Minibinder variants against AvrPtoB

A phenylalanine in a surface loop, with a leucine on one side and a pair of glycines on the other, marks the site on the target, the bacterial avirulence protein AvrPtoB from Pseudomonadota. A nearby helix contributes another phenylalanine, and charged side chains lie around them. The binder is a 64-residue miniprotein that meets this surface mainly through its first helix. All structures and outcomes here are computed predictions, with no affinity measurement behind them.

Target sequence: GPKLAALDPIASQFSQLRTISKADAESEELGFKDAADHHTDDVTHCLFGGELSLSNPDQQVIGLAGNPTDTSQPYSQEGNKDLAFMDMKKLAQFLAGKPEHPMTRETLNAENIAKYAFRIVP

Starting binder: SKRLMLYIKALLTYYLVQIDDAIEDAIESIKEGKESPEKVKERMLSTIINYIEEFIKNLKVYIA

Folding the sequences together gives this model.
Amino acid sequence: GPKLAALDPIASQFSQLRTISKADAESEELGFKDAADHHTDDVTHCLFGGELSLSNPDQQVIGLAGNPTDTSQPYSQEGNKDLAFMDMKKLAQFLAGKPEHPMTRETLNAENIAKYAFRIVP
Amino acid sequence: SKRLMLYIKALLTYYLVQIDDAIEDAIESIKEGKESPEKVKERMLSTIINYIEEFIKNLKVYIA
């Protein structure tokens, strides 16, 4: 349907996002626990359900801040301490149907996603 | 807790978005003559039930 066709434009924006290294994501402050390293309930789950793994080639992980950030600056623990983690495809599906931040309900779309989102790189 | 409630609401909203998209696709399929309404009804019941089951499965992870 029309909402599925909208996934490609929002997903293409994700390739241009600022990144967070695996080491930074796994830090005490962010606490990411990769499913590839754990096989139990002690792993980080996607906000929209399911386990997350940086080693899964079919999955890209997004860290989403609750408040907008300065896009001219890279990831900084001081400014980006509380991220929600999620599967990029599921976030894109959510936003195609409802262009709002899942936690705050403020407008979130292809035009402003870069202010909130970081791509977690292996 | 407030954080848990926000996560549950986000998860529920995610599945409601998926159901809404499936309904729109079903309506379009009937309008275009690609499926009979009876065939669409059977497919949609299965789809909605599967989404509800997935929601419950993921909800159990949050409240465990």

Each variant is made from the baseline, the best design so far, and is compared with it. Edits always refer to binder residues.

Variant 1. Y14T shortens Tyr14 in the first helix, where its ring lies against the target's Phe48, Lys90 and Phe94 and it hydrogen-bonds to Gln93. The variant is predicted to bind much more weakly. No reliable model of the complex emerges, so the new contacts are unknown. Threonine keeps a hydroxyl, but it is probably too short to reach Gln93 or cover the aromatic surface.

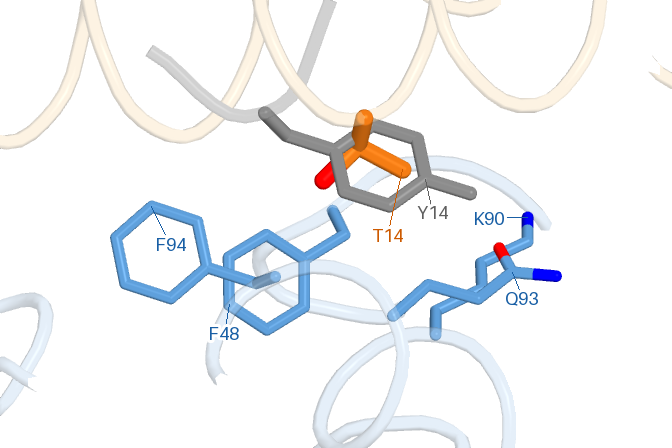
Y14T beside target Phe48, Lys90, Gln93 and Phe94, with the old side chain in gray, the new one in orange and target residues in blue. Here and below, any dashes link polar atoms that lie close in one sampled model; some don't hold up in repeat predictions, and the text doesn't count them.

Variant 2. Y7M replaces a tyrosine resting on target Leu47 and Met103, while Y14D puts a carboxylate where the ring meets Phe48, Lys90 and Phe94. The pair is strongly disfavored by the calculation, and the binder cannot be placed with confidence. Loss of the Tyr14 ring could be enough to explain this, as in variant 1, so little can be said about methionine at position 7.

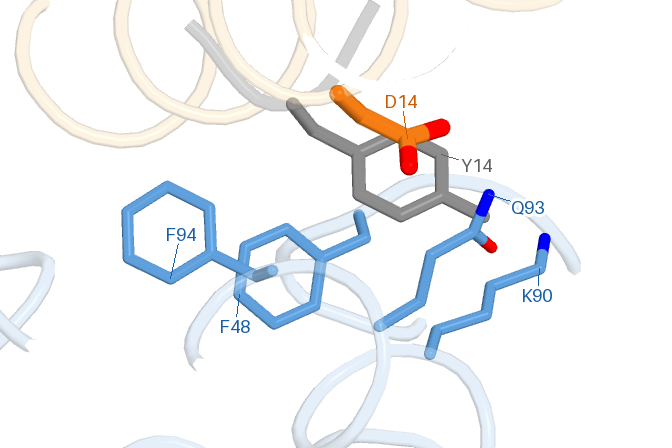
The Y14D edit with target Phe48, Lys90, Gln93 and Phe94.

Variant 3. L11Q puts an amide in place of the leucine touching target Phe48, and E24W replaces a glutamate that forms a salt bridge with target Lys3. Computed binding goes down sharply, leaving the geometry of the complex uncertain. A nonpolar contact turns polar and a charge pair disappears in the same step, and either may contribute.

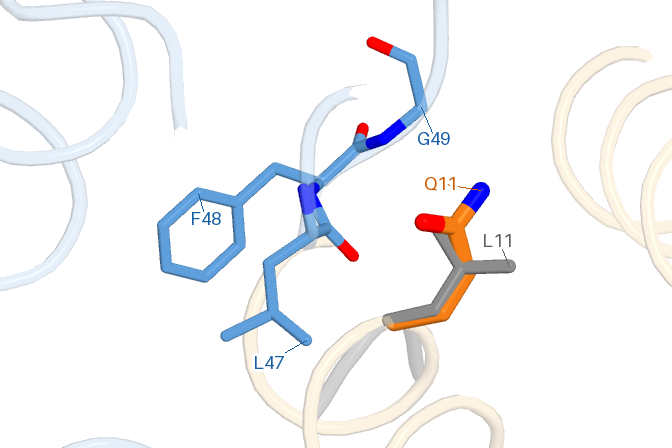
L11Q next to the target loop residues Leu47, Phe48 and Gly49.

Variant 4. Y14V tries a small hydrophobic side chain in place of the tyrosine that spans target Phe48, Lys90, Gln93 and Phe94. Predicted affinity is far lower, and the modelled arrangement is too doubtful to read. Together with the threonine result, this suggests that a short side chain cannot do the job of Tyr14, whether it is polar or not. Both replacements also branch at the beta carbon, which tends to suit a helix poorly.

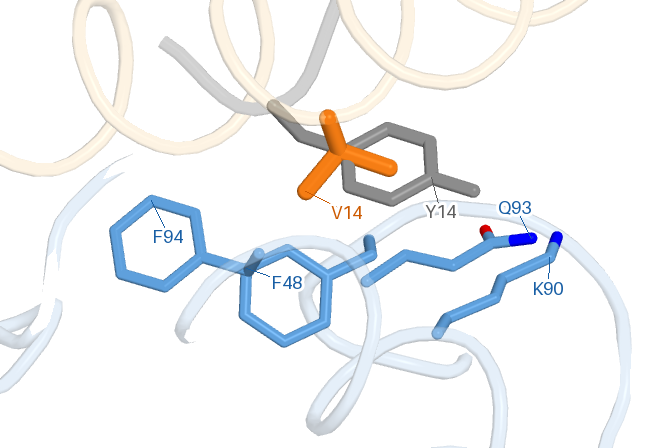
Y14V among target Phe48, Lys90, Gln93 and Phe94.

Variant 5. A10L enlarges Ala10, whose methyl group sits against target Leu47 and Pro102. The edit is predicted to be harmful. There is no dependable structure for this variant, but a likely reason is lack of room. Alanine lets the helix approach the target loops closely, whereas leucine may hold it away.

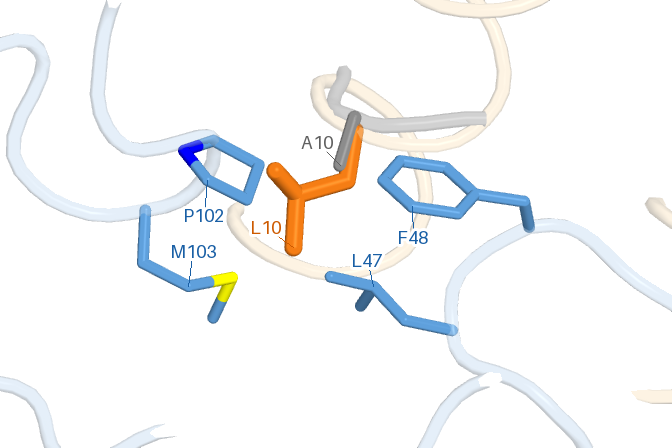
A10L laid onto the baseline's pose, with target Leu47, Phe48, Pro102 and Met103.

Variant 6. Y15E changes a tyrosine that only grazes target Phe48, and D20W removes an aspartate paired with target Lys3. The variant is predicted to bind more weakly, and its position on the target is unresolved. The cost could come from the lost salt bridge, from a new charge near the phenylalanine, or from both.

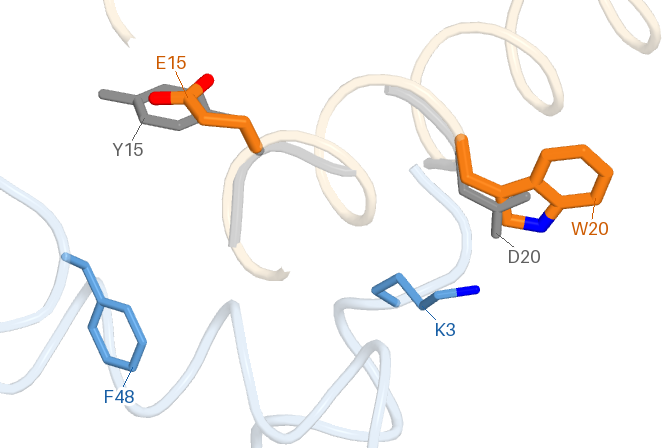
D20W and Y15E with target Lys3 and Phe48.

Variant 7. T13D puts a negative charge on the first helix, where Thr13 leans on target Phe94. Predicted affinity is much higher. Asp13 keeps that contact and forms salt bridges with target Lys98 and Arg105, while binder Val17 now also meets Phe94. The carboxylate appears to complement a basic patch that neutral threonine leaves unpaired. T13D is carried forward into the baseline.

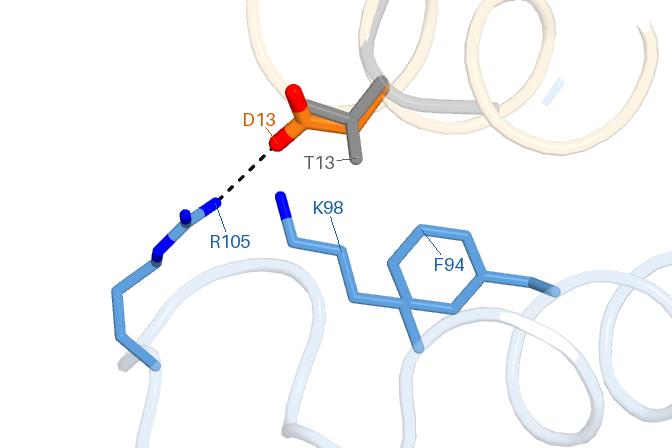
T13D with target Phe94, Lys98 and Arg105.

Variant 8. L11F places an aromatic ring where Leu11 contacts target Phe48. The calculation strongly disfavors it. Phe11 still lies against Phe48, so the contacts alone do not explain the drop. The larger, more rigid side chain may fit less well beside the target loop.

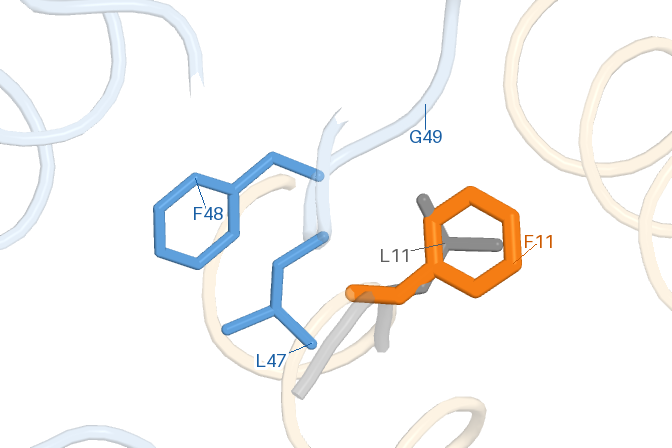
L11F alongside target Leu47, Phe48 and Gly49.

Variant 9. A10W replaces the alanine facing target Leu47 and Pro102, and D13M replaces the aspartate that touches Phe94 and pairs with Lys98 and Arg105. Computed binding falls steeply, with no trustworthy placement of the binder. Tryptophan probably crowds a position where leucine is already disfavored, and methionine cannot form salt bridges. The share of each edit is unknown.

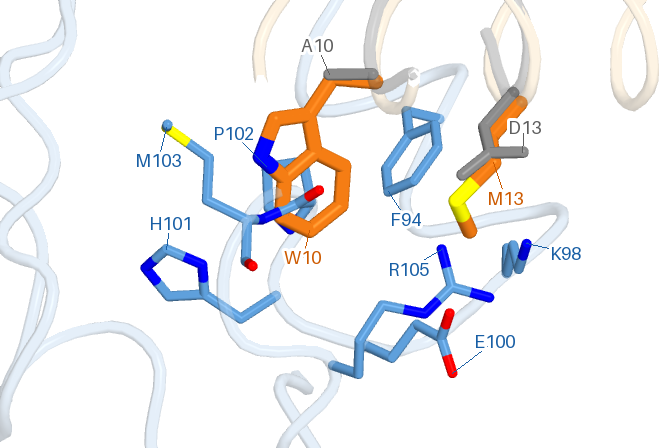
A10W and D13M laid onto the baseline's pose, near target residues including Phe94, Lys98, Pro102, Met103 and Arg105.

Variant 10. D13N neutralizes the partner of target Lys98 and Arg105, and Y14F takes the hydroxyl from the tyrosine that hydrogen-bonds to target Gln93. The variant is predicted to bind far more weakly and yields no reliable complex. Both edits nearly preserve shape, so the loss points to the polar chemistry, though it does not separate the charge from the hydroxyl.

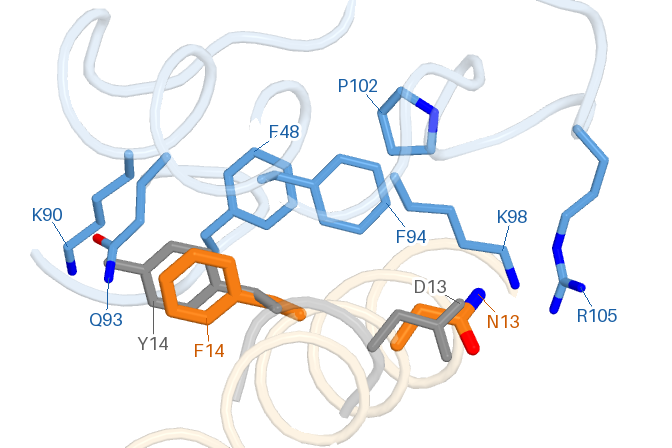
Y14F and D13N with target Phe48, Lys90, Gln93, Phe94, Lys98, Pro102 and Arg105.

Variant 11. D13V makes position 13 nonpolar, replacing the aspartate that engages target Phe94, Lys98 and Arg105. Predicted affinity is much lower. Val13 still touches Phe94, but the salt bridges are gone and binder Val17 loses its own contact with that ring. Valine resembles the original threonine in shape and gives the same contact, which supports the inference that charge is what sets aspartate apart here.

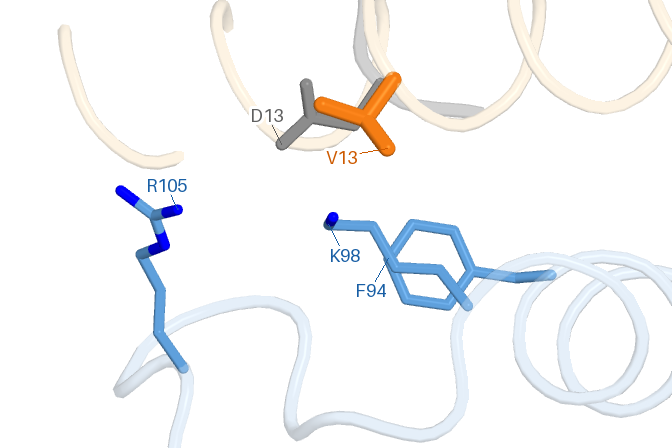
D13V beside target Phe94, Lys98 and Arg105.

Variant 12. Y14I swaps the ring against target Phe48, Lys90 and Phe94 for a branched aliphatic group. In the second helix, N58A trims an asparagine that rests on target Gly49 and, in this baseline, hydrogen-bonds to the backbone of Gly50. The combination is predicted to be very harmful, and its binding mode is unclear. This agrees with every earlier replacement of Tyr14, so it does not show how much Asn58 matters.

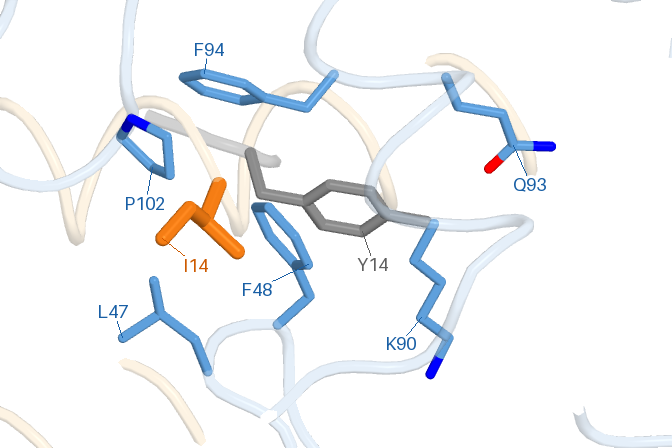
Y14I with target Leu47, Phe48, Lys90, Gln93, Phe94 and Pro102.

Variant 13. L11I moves the branch point of the side chain touching target Phe48, and N58M replaces the asparagine at target Gly49 and Gly50. Computed binding goes down by a wide margin. The model is too uncertain to supply new contacts. Isoleucine may present a less suitable shape to Phe48, and methionine cannot reproduce the amide's hydrogen bond, but neither edit is tested alone.

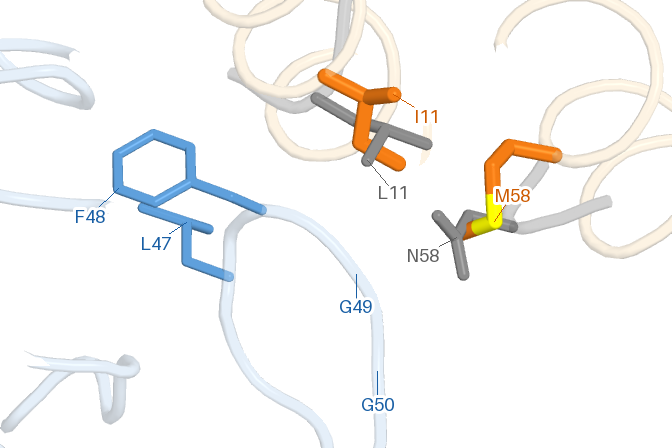
N58M and L11I along target Leu47, Phe48, Gly49 and Gly50.

Variant 14. Q18D shortens and charges Gln18, which makes only glancing contact with target Gln93 and Phe94. The edit is strongly disfavored by the calculation. Asp18 still brushes Gln93 and no longer reaches Phe94, a change too small to account for the result. Possible causes are the cost of an unpaired charge at the edge of the interface and aspartate's low helix propensity.

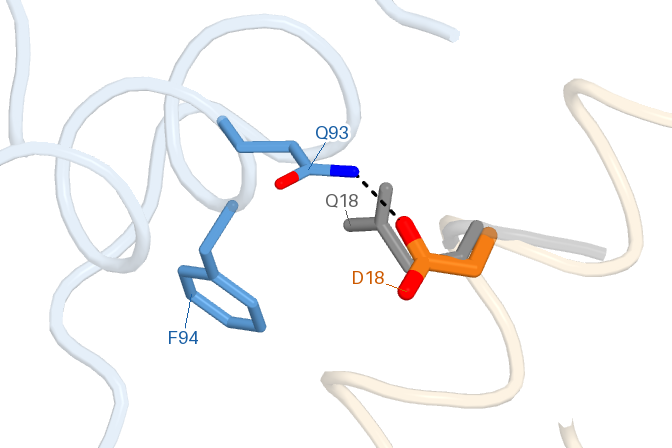
Q18D opposite target Gln93 and Phe94.

Variant 15. Y7E replaces the tyrosine on target Leu47 and Met103, and Y62K replaces a second-helix tyrosine that hydrogen-bonds to the target backbone at Cys46 and Leu47. The variant is predicted to bind more tightly. Glu7 still lies against Leu47 and Met103, presumably through its methylene groups, and Lys62 keeps the backbone hydrogen bond to Leu47. No new contact explains the gain, and neither edit can be credited separately. Both join T13D in the baseline.

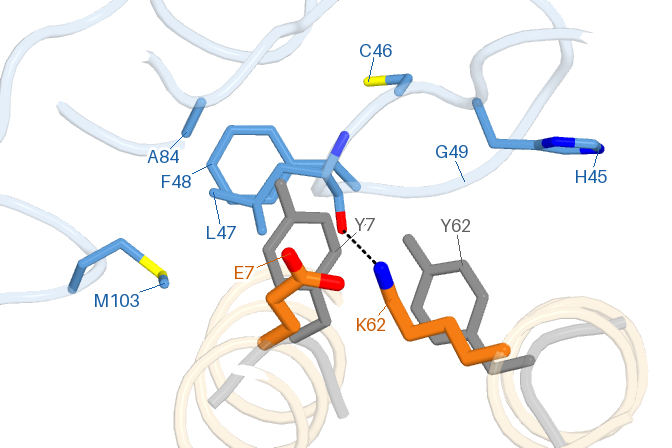
Y7E and Y62K with the target stretch from His45 to Gly49, plus Ala84 and Met103.

Variant 16. K62M exchanges the lysine bonded to the backbone of target Leu47 for an uncharged side chain of similar length. Predicted affinity is essentially unchanged. Met62 loses the hydrogen bond and only skims Leu47, which suggests that this bond near the binder's end adds little on balance. The baseline keeps Lys62.

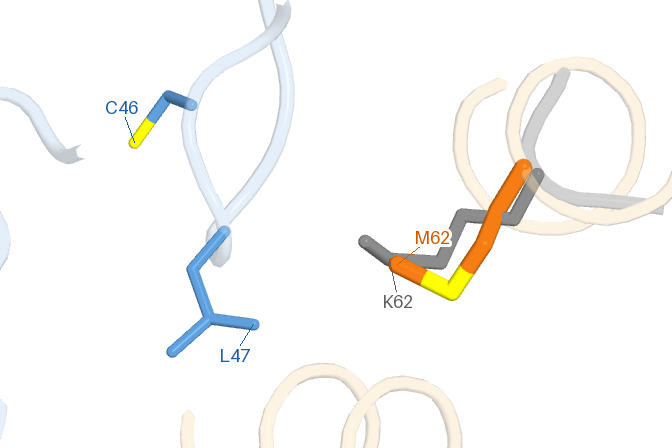
K62M near target Cys46 and Leu47.

Variant 17. L11Q, this time on its own, changes the leucine that meets target Phe48. Computed binding goes down. Gln11 stays against Phe48 and adds a hydrogen bond to the backbone of Leu47, and binder Asp21 gains a salt bridge with target Lys3. These additions apparently do not repay the cost of partly burying an amide where leucine fits. Because the baseline has changed, the result cannot apportion the larger loss in variant 3.

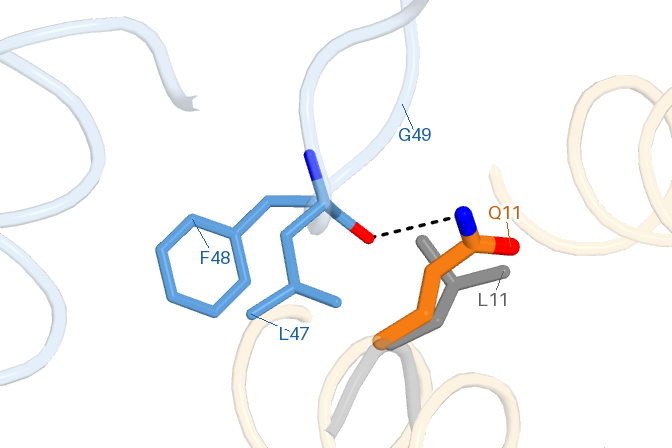
L11Q facing target Leu47, Phe48 and Gly49.

Variant 18. Q18L puts a hydrophobic side chain at position 18, where the baseline's glutamine just reaches target Gln93. The edit is predicted to be helpful. Leu18 makes fuller contact with Gln93. Closer packing and leucine's preference for helices are plausible reasons, and both fit the opposite result with short, charged aspartate. Q18L is carried forward.

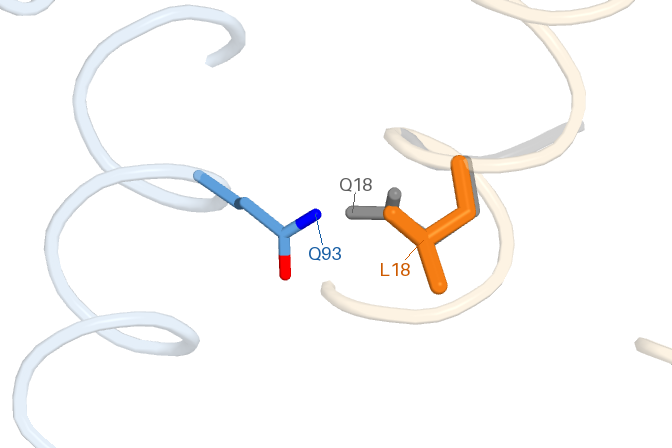
Q18L beside target Gln93.

The best design overall is variant 18, which carries Y7E, T13D, Q18L and Y62K. Its complex is modelled with confidence, and its predicted affinity is far higher than that of the starting binder.

Final binder: SKRLMLEIKALLDYYLVLIDDAIEDAIESIKEGKESPEKVKERMLSTIINYIEEFIKNLKVKIA

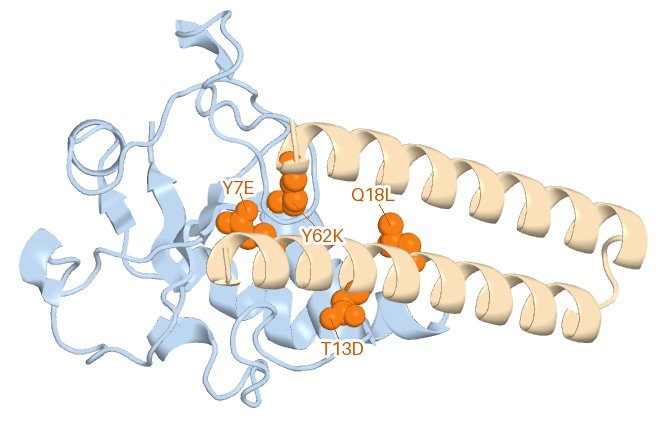
The whole final complex, with the target in pale blue, the binder in pale orange and the side chains that differ from the start as orange spheres.

The predictions favor a helix that fits closely over the target's Leu47, Phe48, Phe94 and Pro102. On the binder, that means a small alanine at position 10, leucine at 11 and tyrosine at 14, whose ring spans the phenylalanines while its hydroxyl can reach Gln93. Beside this core they favor aspartate at 13, facing the target's basic patch. In the final model Asp13 retains its salt bridge with Lys98 but not with Arg105. It also lies near target Glu100, and binder Lys9 lies near target Lys98 and Arg105, so the charge match is imperfect.

Toward the edges, the calculation prefers leucine at binder position 18, against target Gln93. It favors Glu7 and Lys62 as a pair over the tyrosines, and accepts methionine at 62 about equally. Binder Leu6, Val17 and Val61 supply further packing but are never varied, while Glu24, paired with target Lys3, and Asn58, against target Gly49, change only alongside other edits.

The predictions argue against bulk at binder position 10, a ring or an amide at 11, a neutral side chain at 13, a short replacement for Tyr14 and aspartate at 18. What they favor for this target is a snug nonpolar fit around its phenylalanines, with a negative charge placed where a basic side chain can meet it.